# Study guide: a nanobody against a deazaflavin-dependent oxidoreductase

The surface of the target covered by this binder is a mixed one. Greasy patches of proline, leucine and phenylalanine lie beside charged and polar residues, so both oily and charged side chains have possible partners. The target is a nitroreductase family deazaflavin-dependent oxidoreductase from Ktedonobacterales, possibly one domain of the full protein. The binder is a nanobody, a single antibody domain that makes contact mainly through three loops, CDR1 to CDR3. Every structure here is a computer model, and every binding outcome is a prediction made from such models, not a measurement.

Both chains are numbered sequentially from their first residue, not by an antibody scheme.

Target sequence: MPQTDQPLNQDIIRDFRENNGHIRGTSPLSEPFKGVQLLLLHTRGAHSGLERVNPVAYLADENRLLIIASDAGGPKHPAWFRNVLVHPEEVSVELGTETFAVRAKVLEGEERETFFQRMSALFPVFLDYQQKAYPRLIPVVELIRQTGELL

Starting design: EVQLQASGGGFVQPGGSLRLSCAASGYLSDKYIVGWFRQAPGKEREFVSAIILSSGGDTYYADSVKGRFTISRDNSKNTVYLQMNSLRAEDTATYYCAPRELSPGATFDADYDYWGQGTQVTVSS

Predicted complex (target, then binder):
Amino acid sequence: MPQTDQPLNQDIIRDFRENNGHIRGTSPLSEPFKGVQLLLLHTRGAHSGLERVNPVAYLADENRLLIIASDAGGPKHPAWFRNVLVHPEEVSVELGTETFAVRAKVLEGEERETFFQRMSALFPVFLDYQQKAYPRLIPVVELIRQTGELL
Amino acid sequence: EVQLQASGGGFVQPGGSLRLSCAASGYLSDKYIVGWFRQAPGKEREFVSAIILSSGGDTYYADSVKGRFTISRDNSKNTVYLQMNSLRAEDTATYYCAPRELSPGATFDADYDYWGQGTQVTVSS
């Protein structure tokens, strides 16, 4: 089965949903994320075609939402990043108590570096992850809220 | 960085038992979750069990193995075991273990290629 609904993610997802998008640390798996700004990223599996849900840390910068495809510094991009590239029209987020569709934009060049550094200022572990992931460059992805009026 | 090696697989009859080992090459920090996953031919990799080292050893199990499998950590803190009892044909698979930090940018994802070598468990019907 697709692993985005693994029991390990389910504890974090439950904490998020039961507490209006706030992680209260109600289980040992969600406790390390207590007070961390997370969103739930919904994607369509690139191979399975099934819906996948991932809790992901984000940076809110004015009206922009940024997430990082760090995979804890692993040698390959996380599956959700591939899902976003293959099915870009089927991406949505749960943020707080809202659920809305987004368009994903992979940042490049100086813009990518700027936001990676800003995320790393909030979460210094991302610097370690980028070193560990070498030669993989960890993608930074902007999530752009879509209106219901798009034609 | 921590690398884990899975071992202990083999051939066993239905109803039998095996113990798998997941060994670090050095100290395995309490910041990790260690998870066991398995993949049968033609199927996707699936979660089996995990132990949360930071919480003093809280454990998680897939519904299909609850009551039959037990995950534990040795006193030296460099090896995690998966005791598999009452084995069934459906438990036949390659078993993998992997460490994961609990961090904002990480999720457990069975698609990882860096799981390393697995250990084969074959339960004959």

In the starting model, the binder's Phe47, Ala50 and Tyr60 lie against the target's Leu8, while Ile33 and Ile52 touch its Leu29. The long CDR3 loop supplies much of the rest. Its Leu102 meets the target's Pro32 and Phe33, Arg100 forms a salt bridge with Asp71, and Asp111 forms one with Arg82. This is the first working design. Each trial mutates the current working design, and a mutation is kept only if the predicted binding improves.

## Trial 1: Ser103Thr, Gly105Phe, Asp111Glu

Three CDR3 mutations are made together: a slightly larger hydroxyl residue at 103, a large aromatic ring in place of glycine at 105, and a longer acid at 111. Does the starting design gain or lose?

Result: The triple mutant is predicted to bind more tightly than the start and becomes the working design. Gly105 offers only a backbone hydrogen bond to the target's Ser70. Phe105 keeps that bond, adds backbone bonds to Asp71 and Ala72, and lays its ring among Ala57, Phe123, Val125, Phe126 and Tyr129. Glu111 trades the salt bridge with Arg82 for one with Arg52, while Thr103 loses a hydrogen bond to Tyr129. The buried ring probably helps, but the trial cannot divide the credit among the three.

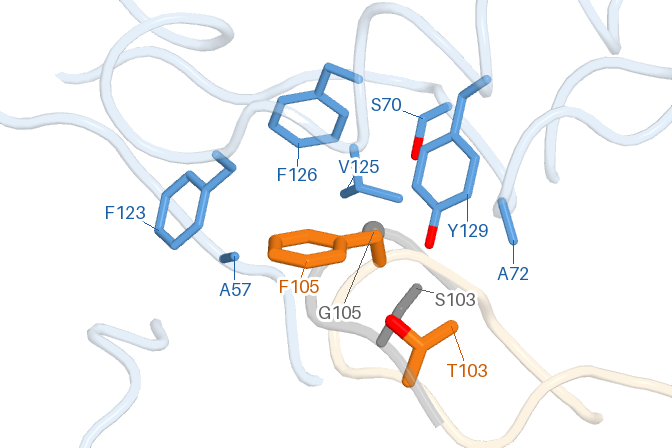
Close-up of Gly105Phe and Ser103Thr, with the old side chains gray, the new ones orange, and the target's Ala57, Ser70, Ala72, Phe123, Val125, Phe126 and Tyr129 blue. In every panel, a dashed line is a polar contact in that particular model; a bond that most other predictions lack is treated as absent in the text.

## Trial 2: Tyr112Asp

Near the end of CDR3, Tyr112 sits close to the target's Asp71. What happens when a small acid replaces this aromatic residue?

Result: The working design is predicted to bind more tightly with Asp112, so the mutation is carried forward. Tyr112 has only a marginal contact with Asp71. Asp112 still lies near that residue, now with an unfavorable like charge, but its side chain hydrogen-bonds to the backbone of the target's Ala79. Elsewhere, the binder's Asp109 gains a salt bridge with Arg52. These new polar contacts plausibly outweigh the repulsion.

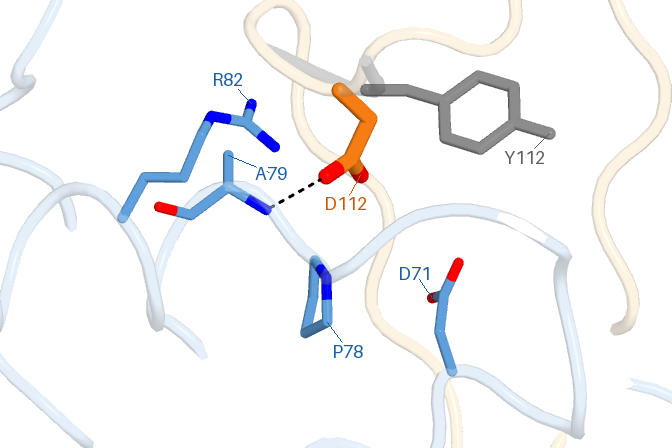
Close-up of Tyr112Asp with the target's Asp71, Pro78, Ala79 and Arg82.

## Trial 3: Ser54Asn

Ser54 lies in CDR2 and has no steady contact with the target. Can a larger polar side chain find one?

Result: Predicted binding is about the same, and the working design stays as it is. Asn54 finds no steady partner either. The model also loses the contact between the binder's Ser55 and the target's Pro28, and a backbone hydrogen bond from Phe108 to Asn9, without a clear penalty. Position 54 probably lies too far from the target to matter much.

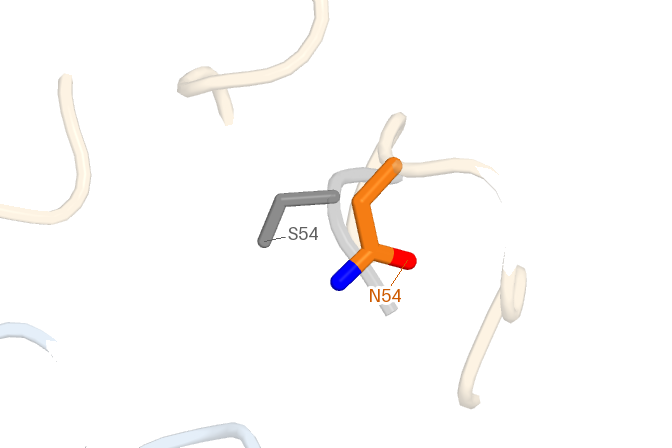
Close-up of Ser54Asn, with no target residue near enough to be drawn.

## Trial 4: Ile33Thr, Thr107Tyr, Asp109Gln

One CDR1 mutation joins two in CDR3. Ile33 becomes smaller and more polar, Thr107 gains an aromatic ring, and Asp109 loses its charge. How does the combination fare?

Result: It is predicted to bind much more weakly than the working design and is dropped. Ile33 rests on the target's Leu8, but Thr33 has no steady contact. Gln109 gives up the salt bridge with Arg52 and the hydrogen bond to Asn54, and touches Pro78 instead. Tyr107 does make new contacts with Phe33 and Pro55, including a hydrogen bond to the backbone of Pro55. Losing an oily contact and a charge pair probably costs more than the tyrosine returns, though the three effects are not separated.

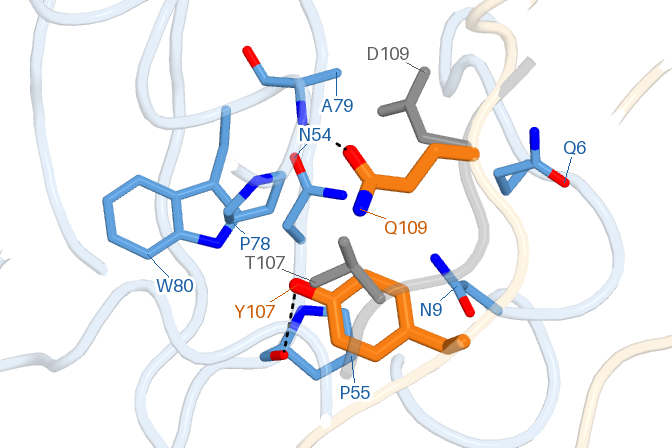
Close-up of Thr107Tyr and Asp109Gln with the target's Gln6, Asn9, Asn54, Pro55, Pro78, Ala79 and Trp80.

## Trial 5: Leu102Gly, Pro104Ala, Thr107Val

All three mutations fall in CDR3, and the first two trim oily side chains. Can the loop spare that bulk?

Result: The trimmed loop is predicted to bind much more weakly, and the working design is unchanged. Before the mutations, Leu102 touches the target's Leu29, Pro32 and Phe33, Pro104 touches Phe33 and Val36, and Thr107 touches Asn54. Afterward, the model cannot place any of the three new residues reliably, so their contacts cannot be read. Loss of oily surface at 102 and 104 is a likely contributor.

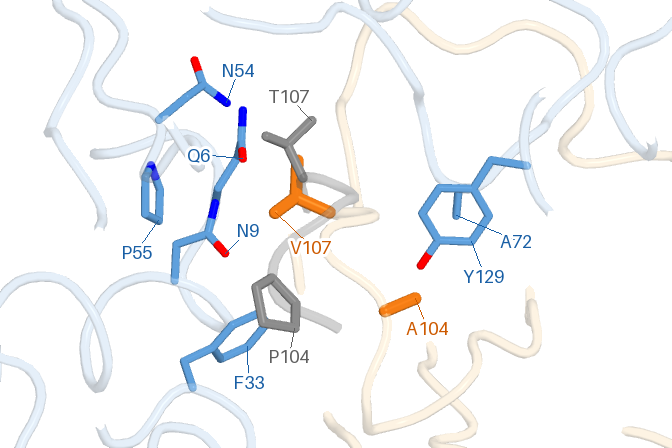
Close-up of Thr107Val and Pro104Ala with the target's Gln6, Asn9, Phe33, Asn54, Pro55, Ala72 and Tyr129.

## Trial 6: Ile33Val, Thr103Ala, Glu111Tyr

Here two side chains shrink, at 33 in CDR1 and 103 in CDR3, while Glu111 becomes a neutral aromatic residue. Is the exchange worthwhile?

Result: This version is predicted to bind more weakly than the working design, so it is not kept. Val33 still reaches the target's Leu8, and Ala103 stays loosely near Phe33, Ala72 and Tyr129. Position 111 changes most: Glu111 has a salt bridge with Arg52 and hydrogen bonds involving Ser48 and Arg82, whereas Tyr111 touches only Gln6. The binder also shifts, and Phe47 and Ala50 leave Leu8. The missing negative charge opposite Arg52 may explain part of the loss.

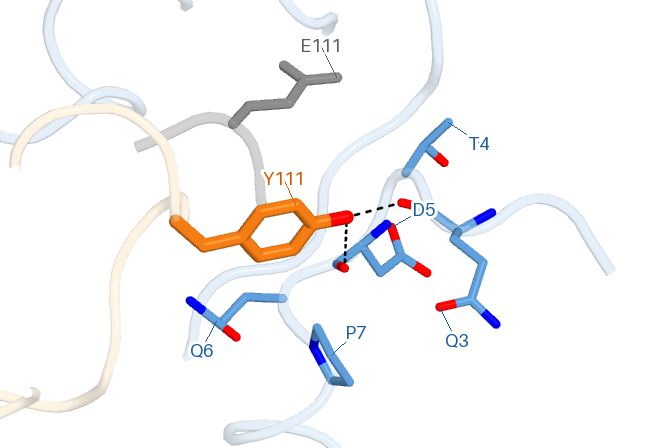
Close-up of Glu111Tyr, the old binder laid onto the new pose, with the target's Gln3, Thr4, Asp5, Gln6 and Pro7.

## Trial 7: Leu102Phe, Phe105Tyr, Asp112Tyr

Three CDR3 positions now carry aromatic residues, and the last mutation restores the starting residue at 112. Do the extra rings suit the target?

Result: No; the trio is predicted to bind more weakly, and the working design stands. Phe102 touches the same Leu29, Pro32 and Phe33 as leucine does. Tyr105 keeps its aromatic and oily neighbors and the bond to Ser70, but loses the backbone bonds to Asp71 and Ala72. Tyr112 hydrogen-bonds to Asp71 and touches His77, giving up Asp112's bond to the backbone of Ala79. That last loss fits Trial 2, although the other mutations may contribute.

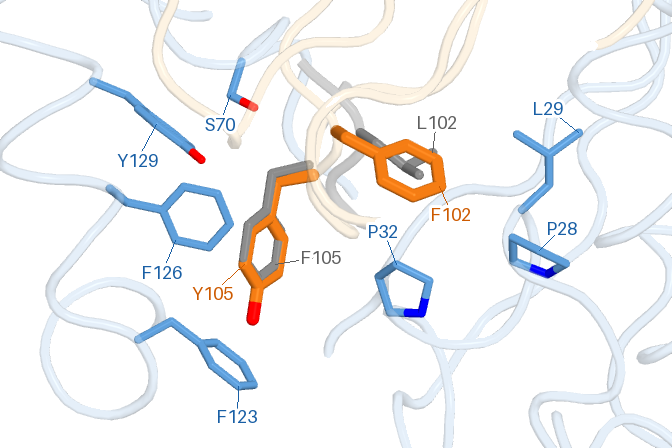
Close-up of Phe105Tyr and Leu102Phe with the target's Pro28, Leu29, Pro32, Ser70, Phe123, Phe126 and Tyr129.

## Trial 8: Phe105Leu, Asp109Gln, Glu111Val

In CDR3, an aromatic ring gives way to a smaller oily side chain, and two acids become neutral. What does the interface lose?

Result: A great deal: predicted binding is much weaker than for the working design, which remains in place. Leu105 still reaches the target's Phe123 and Phe126, and adds Val36, but loses Ala57, Val125, Tyr129 and the backbone bonds. Gln109 and Val111 both lose their salt bridges with Arg52; glutamine's new hydrogen bond to Trp80 does not rescue the design. The pose shifts too. Removing two negative charges facing an arginine is a probable cause, alongside the smaller residue at 105.

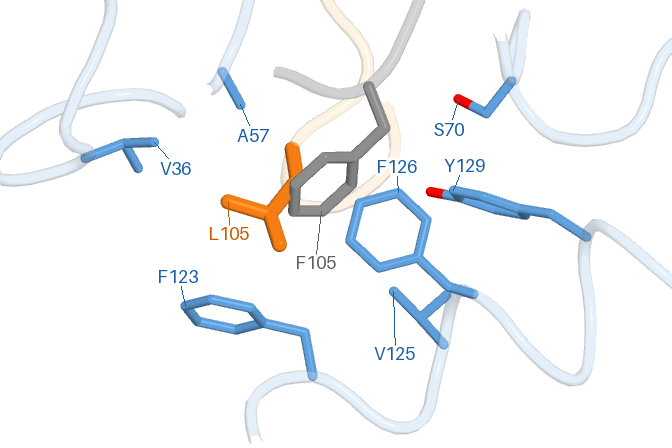
Close-up of Phe105Leu with the target's Val36, Ala57, Ser70, Phe123, Val125, Phe126 and Tyr129.

## Trial 9: Arg100Gly, Ala106Tyr, Phe108Asp

These CDR3 mutations remove a positive charge at 100, add a ring at 106, and replace a ring with an acid at 108. Can the loop hold its place?

Result: The mutant is predicted to bind much more weakly, in a different pose, and is discarded. Arg100's salt bridge with the target's Asp71 has no replacement in Gly100. Phe108 leaves Leu8 and Asn9, and Asp108 lies only loosely near Gln6 and Ala79. Tyr106 finds Asn54, Pro78 and Trp80, but that is not enough. Putting a charge where an oily ring had been likely hurts, though the new pose makes any single cause uncertain.

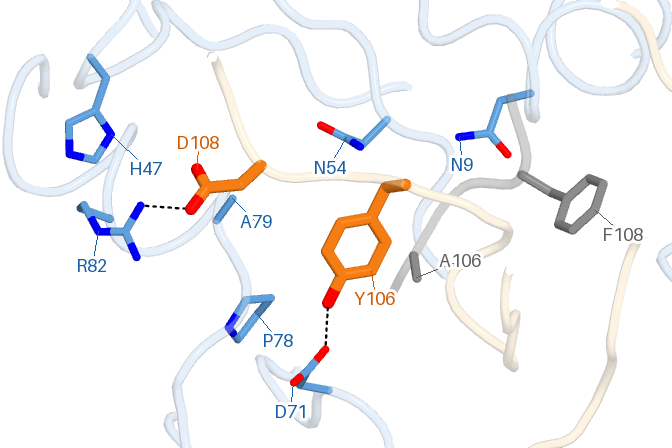
Close-up of Phe108Asp and Ala106Tyr, the old binder laid onto the new pose, with the target's Asn9, His47, Asn54, Asp71, Pro78, Ala79 and Arg82.

## Trial 10: Leu102Thr

Leu102 in CDR3 sits against the target's Leu29, Pro32 and Phe33. Will a smaller, more polar side chain do the same work?

Result: Threonine is predicted to bind more weakly here, and Leu102 is retained. Thr102 touches only Pro32. Thr103 gains a hydrogen bond to Tyr129, but Asp109 loses its salt bridge with Arg52. With no other mutation present, the drop belongs to this exchange, and leucine's greater oily surface is the likeliest reason.

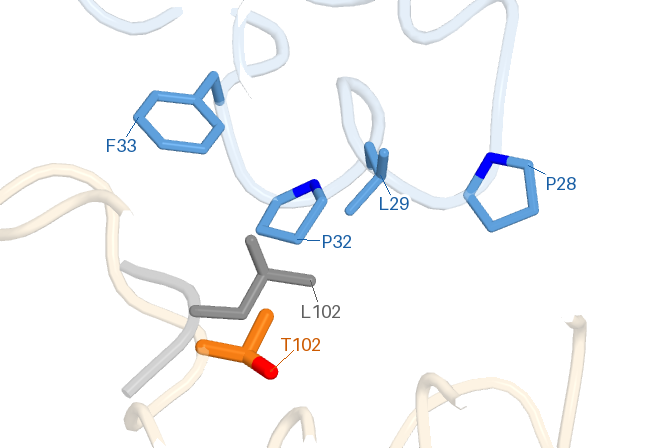
Close-up of Leu102Thr with the target's Pro28, Leu29, Pro32 and Phe33.

## Trial 11: Asp112Arg

Asp112 lies near the target's Asp71, which has the same charge. Would a positive residue be better?

Result: It is predicted to bind more weakly than the working design, so Asp112 stays. Arg112 escapes the like charge but makes no salt bridge with Asp71. It has only a loose contact with Ala79, and the hydrogen bond to that residue's backbone is gone. Asp109 also loses its salt bridge with Arg52. The compact acid seems to fit this spot better than a long, positive side chain.

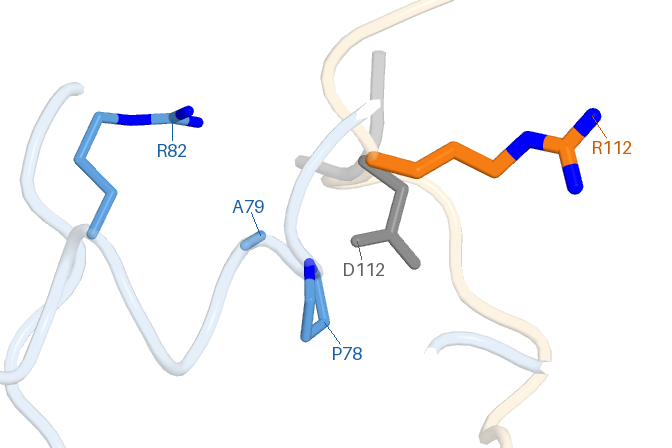
Close-up of Asp112Arg with the target's Pro78, Ala79 and Arg82.

## Trial 12: Ile52Val, Arg100Asn, Thr103Val

One CDR2 side chain is shortened, a CDR3 charge is removed at 100, and a hydroxyl is lost at 103. Are these modest substitutions tolerated?

Result: Together they are predicted to bind much more weakly, and none is carried forward. Val52 no longer steadily reaches the target's Pro28 and Leu29. Asn100 touches Leu8 but cannot replace the salt bridge between Arg100 and Asp71. Val103 keeps the same loose neighbors as threonine. The binder shifts, and Ala50 and Ser55 lose their contacts. The missing charge pair and oily contact are reasonable suspects.

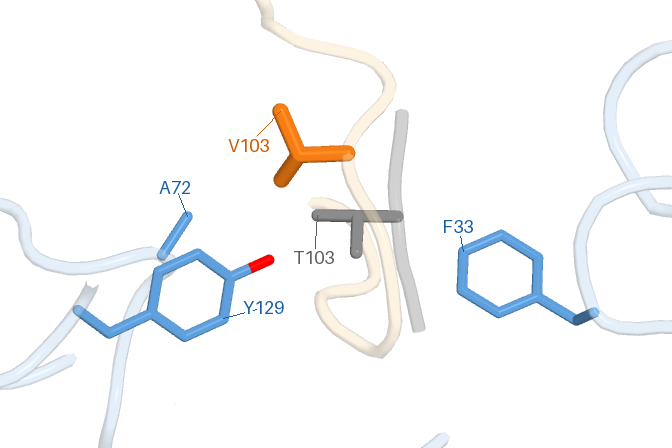
Close-up of Thr103Val with the target's Phe33, Ala72 and Tyr129.

## Trial 13: Asp113Gln

Asp113, at the end of CDR3, lies against the target's Lys76. Does its negative charge matter?

Result: Apparently little: predicted binding is about the same, and the working design keeps Asp113. Gln113 has no steady contact. Other contacts rearrange, with Phe108 reaching Ile12 and Phe33 while Ala50 leaves Leu8 and Leu102 leaves Leu29. These gains and losses may roughly cancel.

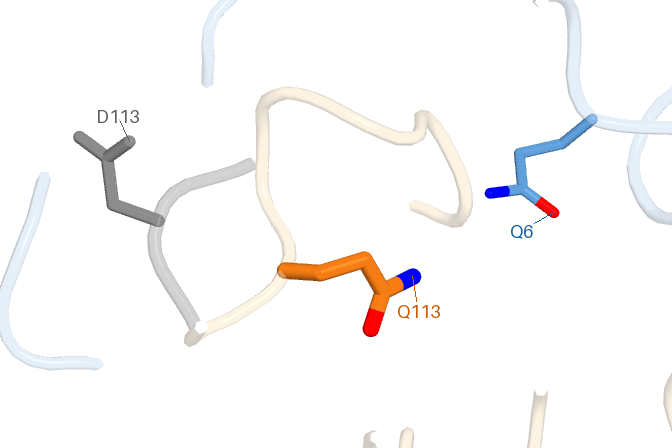
Close-up of Asp113Gln, the old binder laid onto the new pose, with the target's Gln6.

## Trial 14: Ile52Thr, Asp109Tyr, Asp112Asn

Ile52 in CDR2 becomes smaller and more polar, while two CDR3 acids become neutral. Which contacts survive?

Result: Few do, and the mutant is predicted to bind much more weakly than the retained working design. Thr52 loses the target's Pro28 and Leu29. Tyr109 lies loosely near Asn54, Ala79 and Trp80, without the salt bridge to Arg52. Asn112 is close to Asp112 in size and stays near Ala79, yet the hydrogen bond to its backbone is absent. Lost oily contact and lost charge probably both count, in proportions this trial cannot reveal.

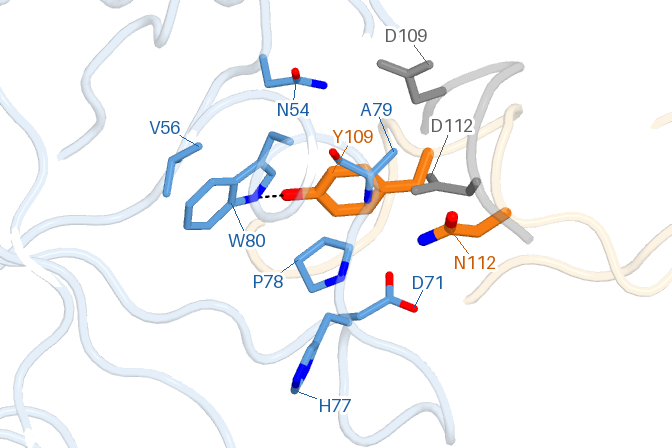
Close-up of Asp109Tyr and Asp112Asn with the target's Asn54, Val56, Asp71, His77, Pro78, Ala79 and Trp80.

## Trial 15: Asp58Gln

Asp58 in CDR2 rests against the target's Pro28. Does a longer, neutral side chain change anything?

Result: Predicted binding is about the same, so the working design is unchanged. Gln58 makes the same contact with Pro28. Proline has no charge to pair with, which probably explains why losing the acid matters little.

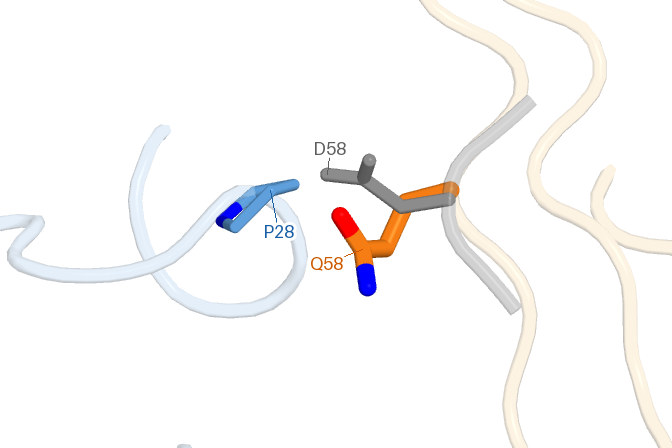
Close-up of Asp58Gln with the target's Pro28.

## Trial 16: Phe108Val

Phe108 in CDR3 touches the target's Leu8. Can a smaller oily side chain replace the ring?

Result: Only in part: Val108 is predicted to bind more weakly, and Phe108 stays in the working design. Valine still touches Leu8, but the backbone hydrogen bond to Asn9 disappears. Nearby, Thr107 moves from Asn54 to Phe33. The smaller side chain probably covers less of the oily surface.

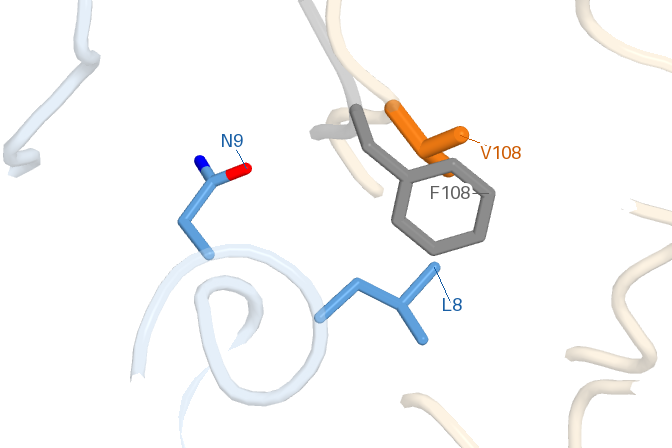
Close-up of Phe108Val with the target's Leu8 and Asn9.

## Trial 17: Leu102Tyr, Thr103Arg, Ala106Val

In CDR3, position 102 gains a ring with a hydroxyl, 103 gains a positive charge, and 106 gains a little bulk. Does the larger loop bind better?

Result: It is predicted to bind much more weakly, and the working design is kept. Tyr102 touches the target's Pro32 and hydrogen-bonds to the backbone of Pro28, but loses Leu29 and Phe33. Arg103 lies against Tyr129 and close to Lys132, another positive residue. Val106 exchanges Asp71 for Ala72, and the pose shifts. Repulsion between Arg103 and Lys132 is a likely problem, but not an isolated one.

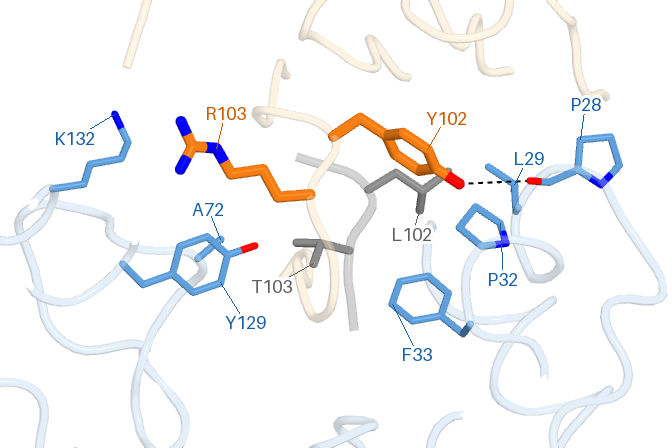
Close-up of Leu102Tyr and Thr103Arg with the target's Pro28, Leu29, Pro32, Phe33, Ala72, Tyr129 and Lys132.

## Trial 18: Asp58Glu

Position 58 is tested again, now with a longer acid. Does the extra length reach anything new?

Result: It does not, and predicted binding is about the same. Glu58 touches Pro28, just as aspartate and glutamine do. The site seems indifferent to these changes in length and charge, and the working design keeps Asp58.

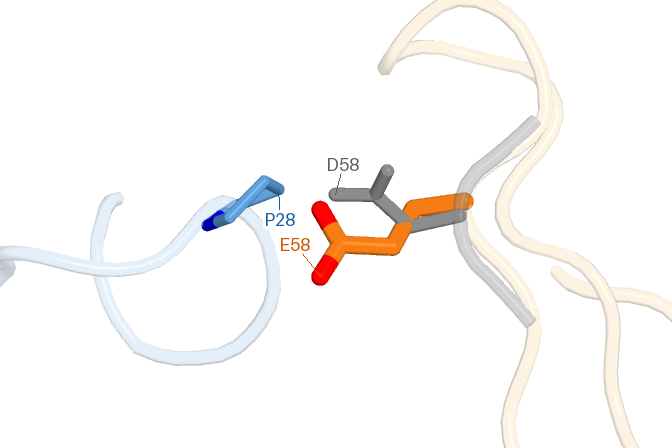
Close-up of Asp58Glu with the target's Pro28.

## The final design

The best design overall is the one reached in Trial 2, carrying Ser103Thr, Gly105Phe, Asp111Glu and Tyr112Asp. It is predicted to bind much more tightly than the start, though the model of its interface is only moderately confident.

Final design: EVQLQASGGGFVQPGGSLRLSCAASGYLSDKYIVGWFRQAPGKEREFVSAIILSSGGDTYYADSVKGRFTISRDNSKNTVYLQMNSLRAEDTATYYCAPRELTPFATFDAEDDYWGQGTQVTVSS

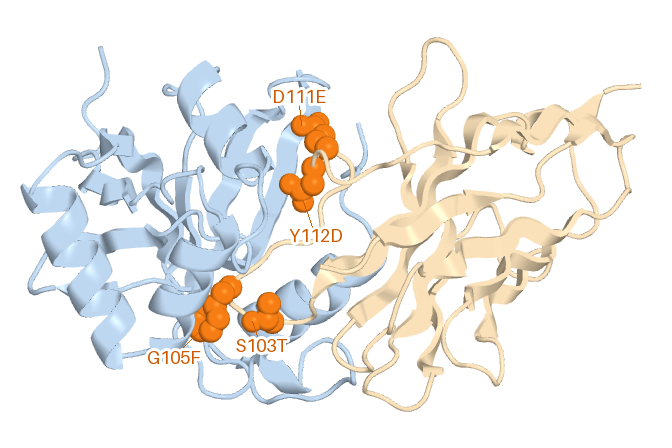
The whole final complex, with the target pale blue, the binder pale orange, and the side chains that differ from the start shown as orange spheres.

## What this target wants from a binder

The predictions favor a CDR3 that combines oily anchors with well-placed acids. Position 102 wants leucine against the target's Leu29, Pro32 and Phe33; threonine alone weakens predicted binding. Position 108 wants phenylalanine near Leu8, since valine alone is weaker. At 105, a large aromatic residue suits the pocket around Phe123 and Phe126, but every test there came with other mutations.

Aspartate is the best residue tried at 112, where both tyrosine and arginine are weaker in single comparisons. Acids at 109 and 111 appear useful opposite the target's Arg52, as does Arg100 opposite Asp71, though only grouped mutations tested them. The same caution applies to the oily residues Ile33 and Ile52, which face Leu8 and the Pro28–Leu29 patch.

Positions 54, 58 and 113 tolerate the changes tried and offer little leverage. What the predictions advise against is shrinking or polarizing the oily anchors, and neutralizing the acids that face Arg52. A positive charge near Lys132 also looks risky. New contacts alone are a poor guide, because several weaker variants gained some while losing better ones.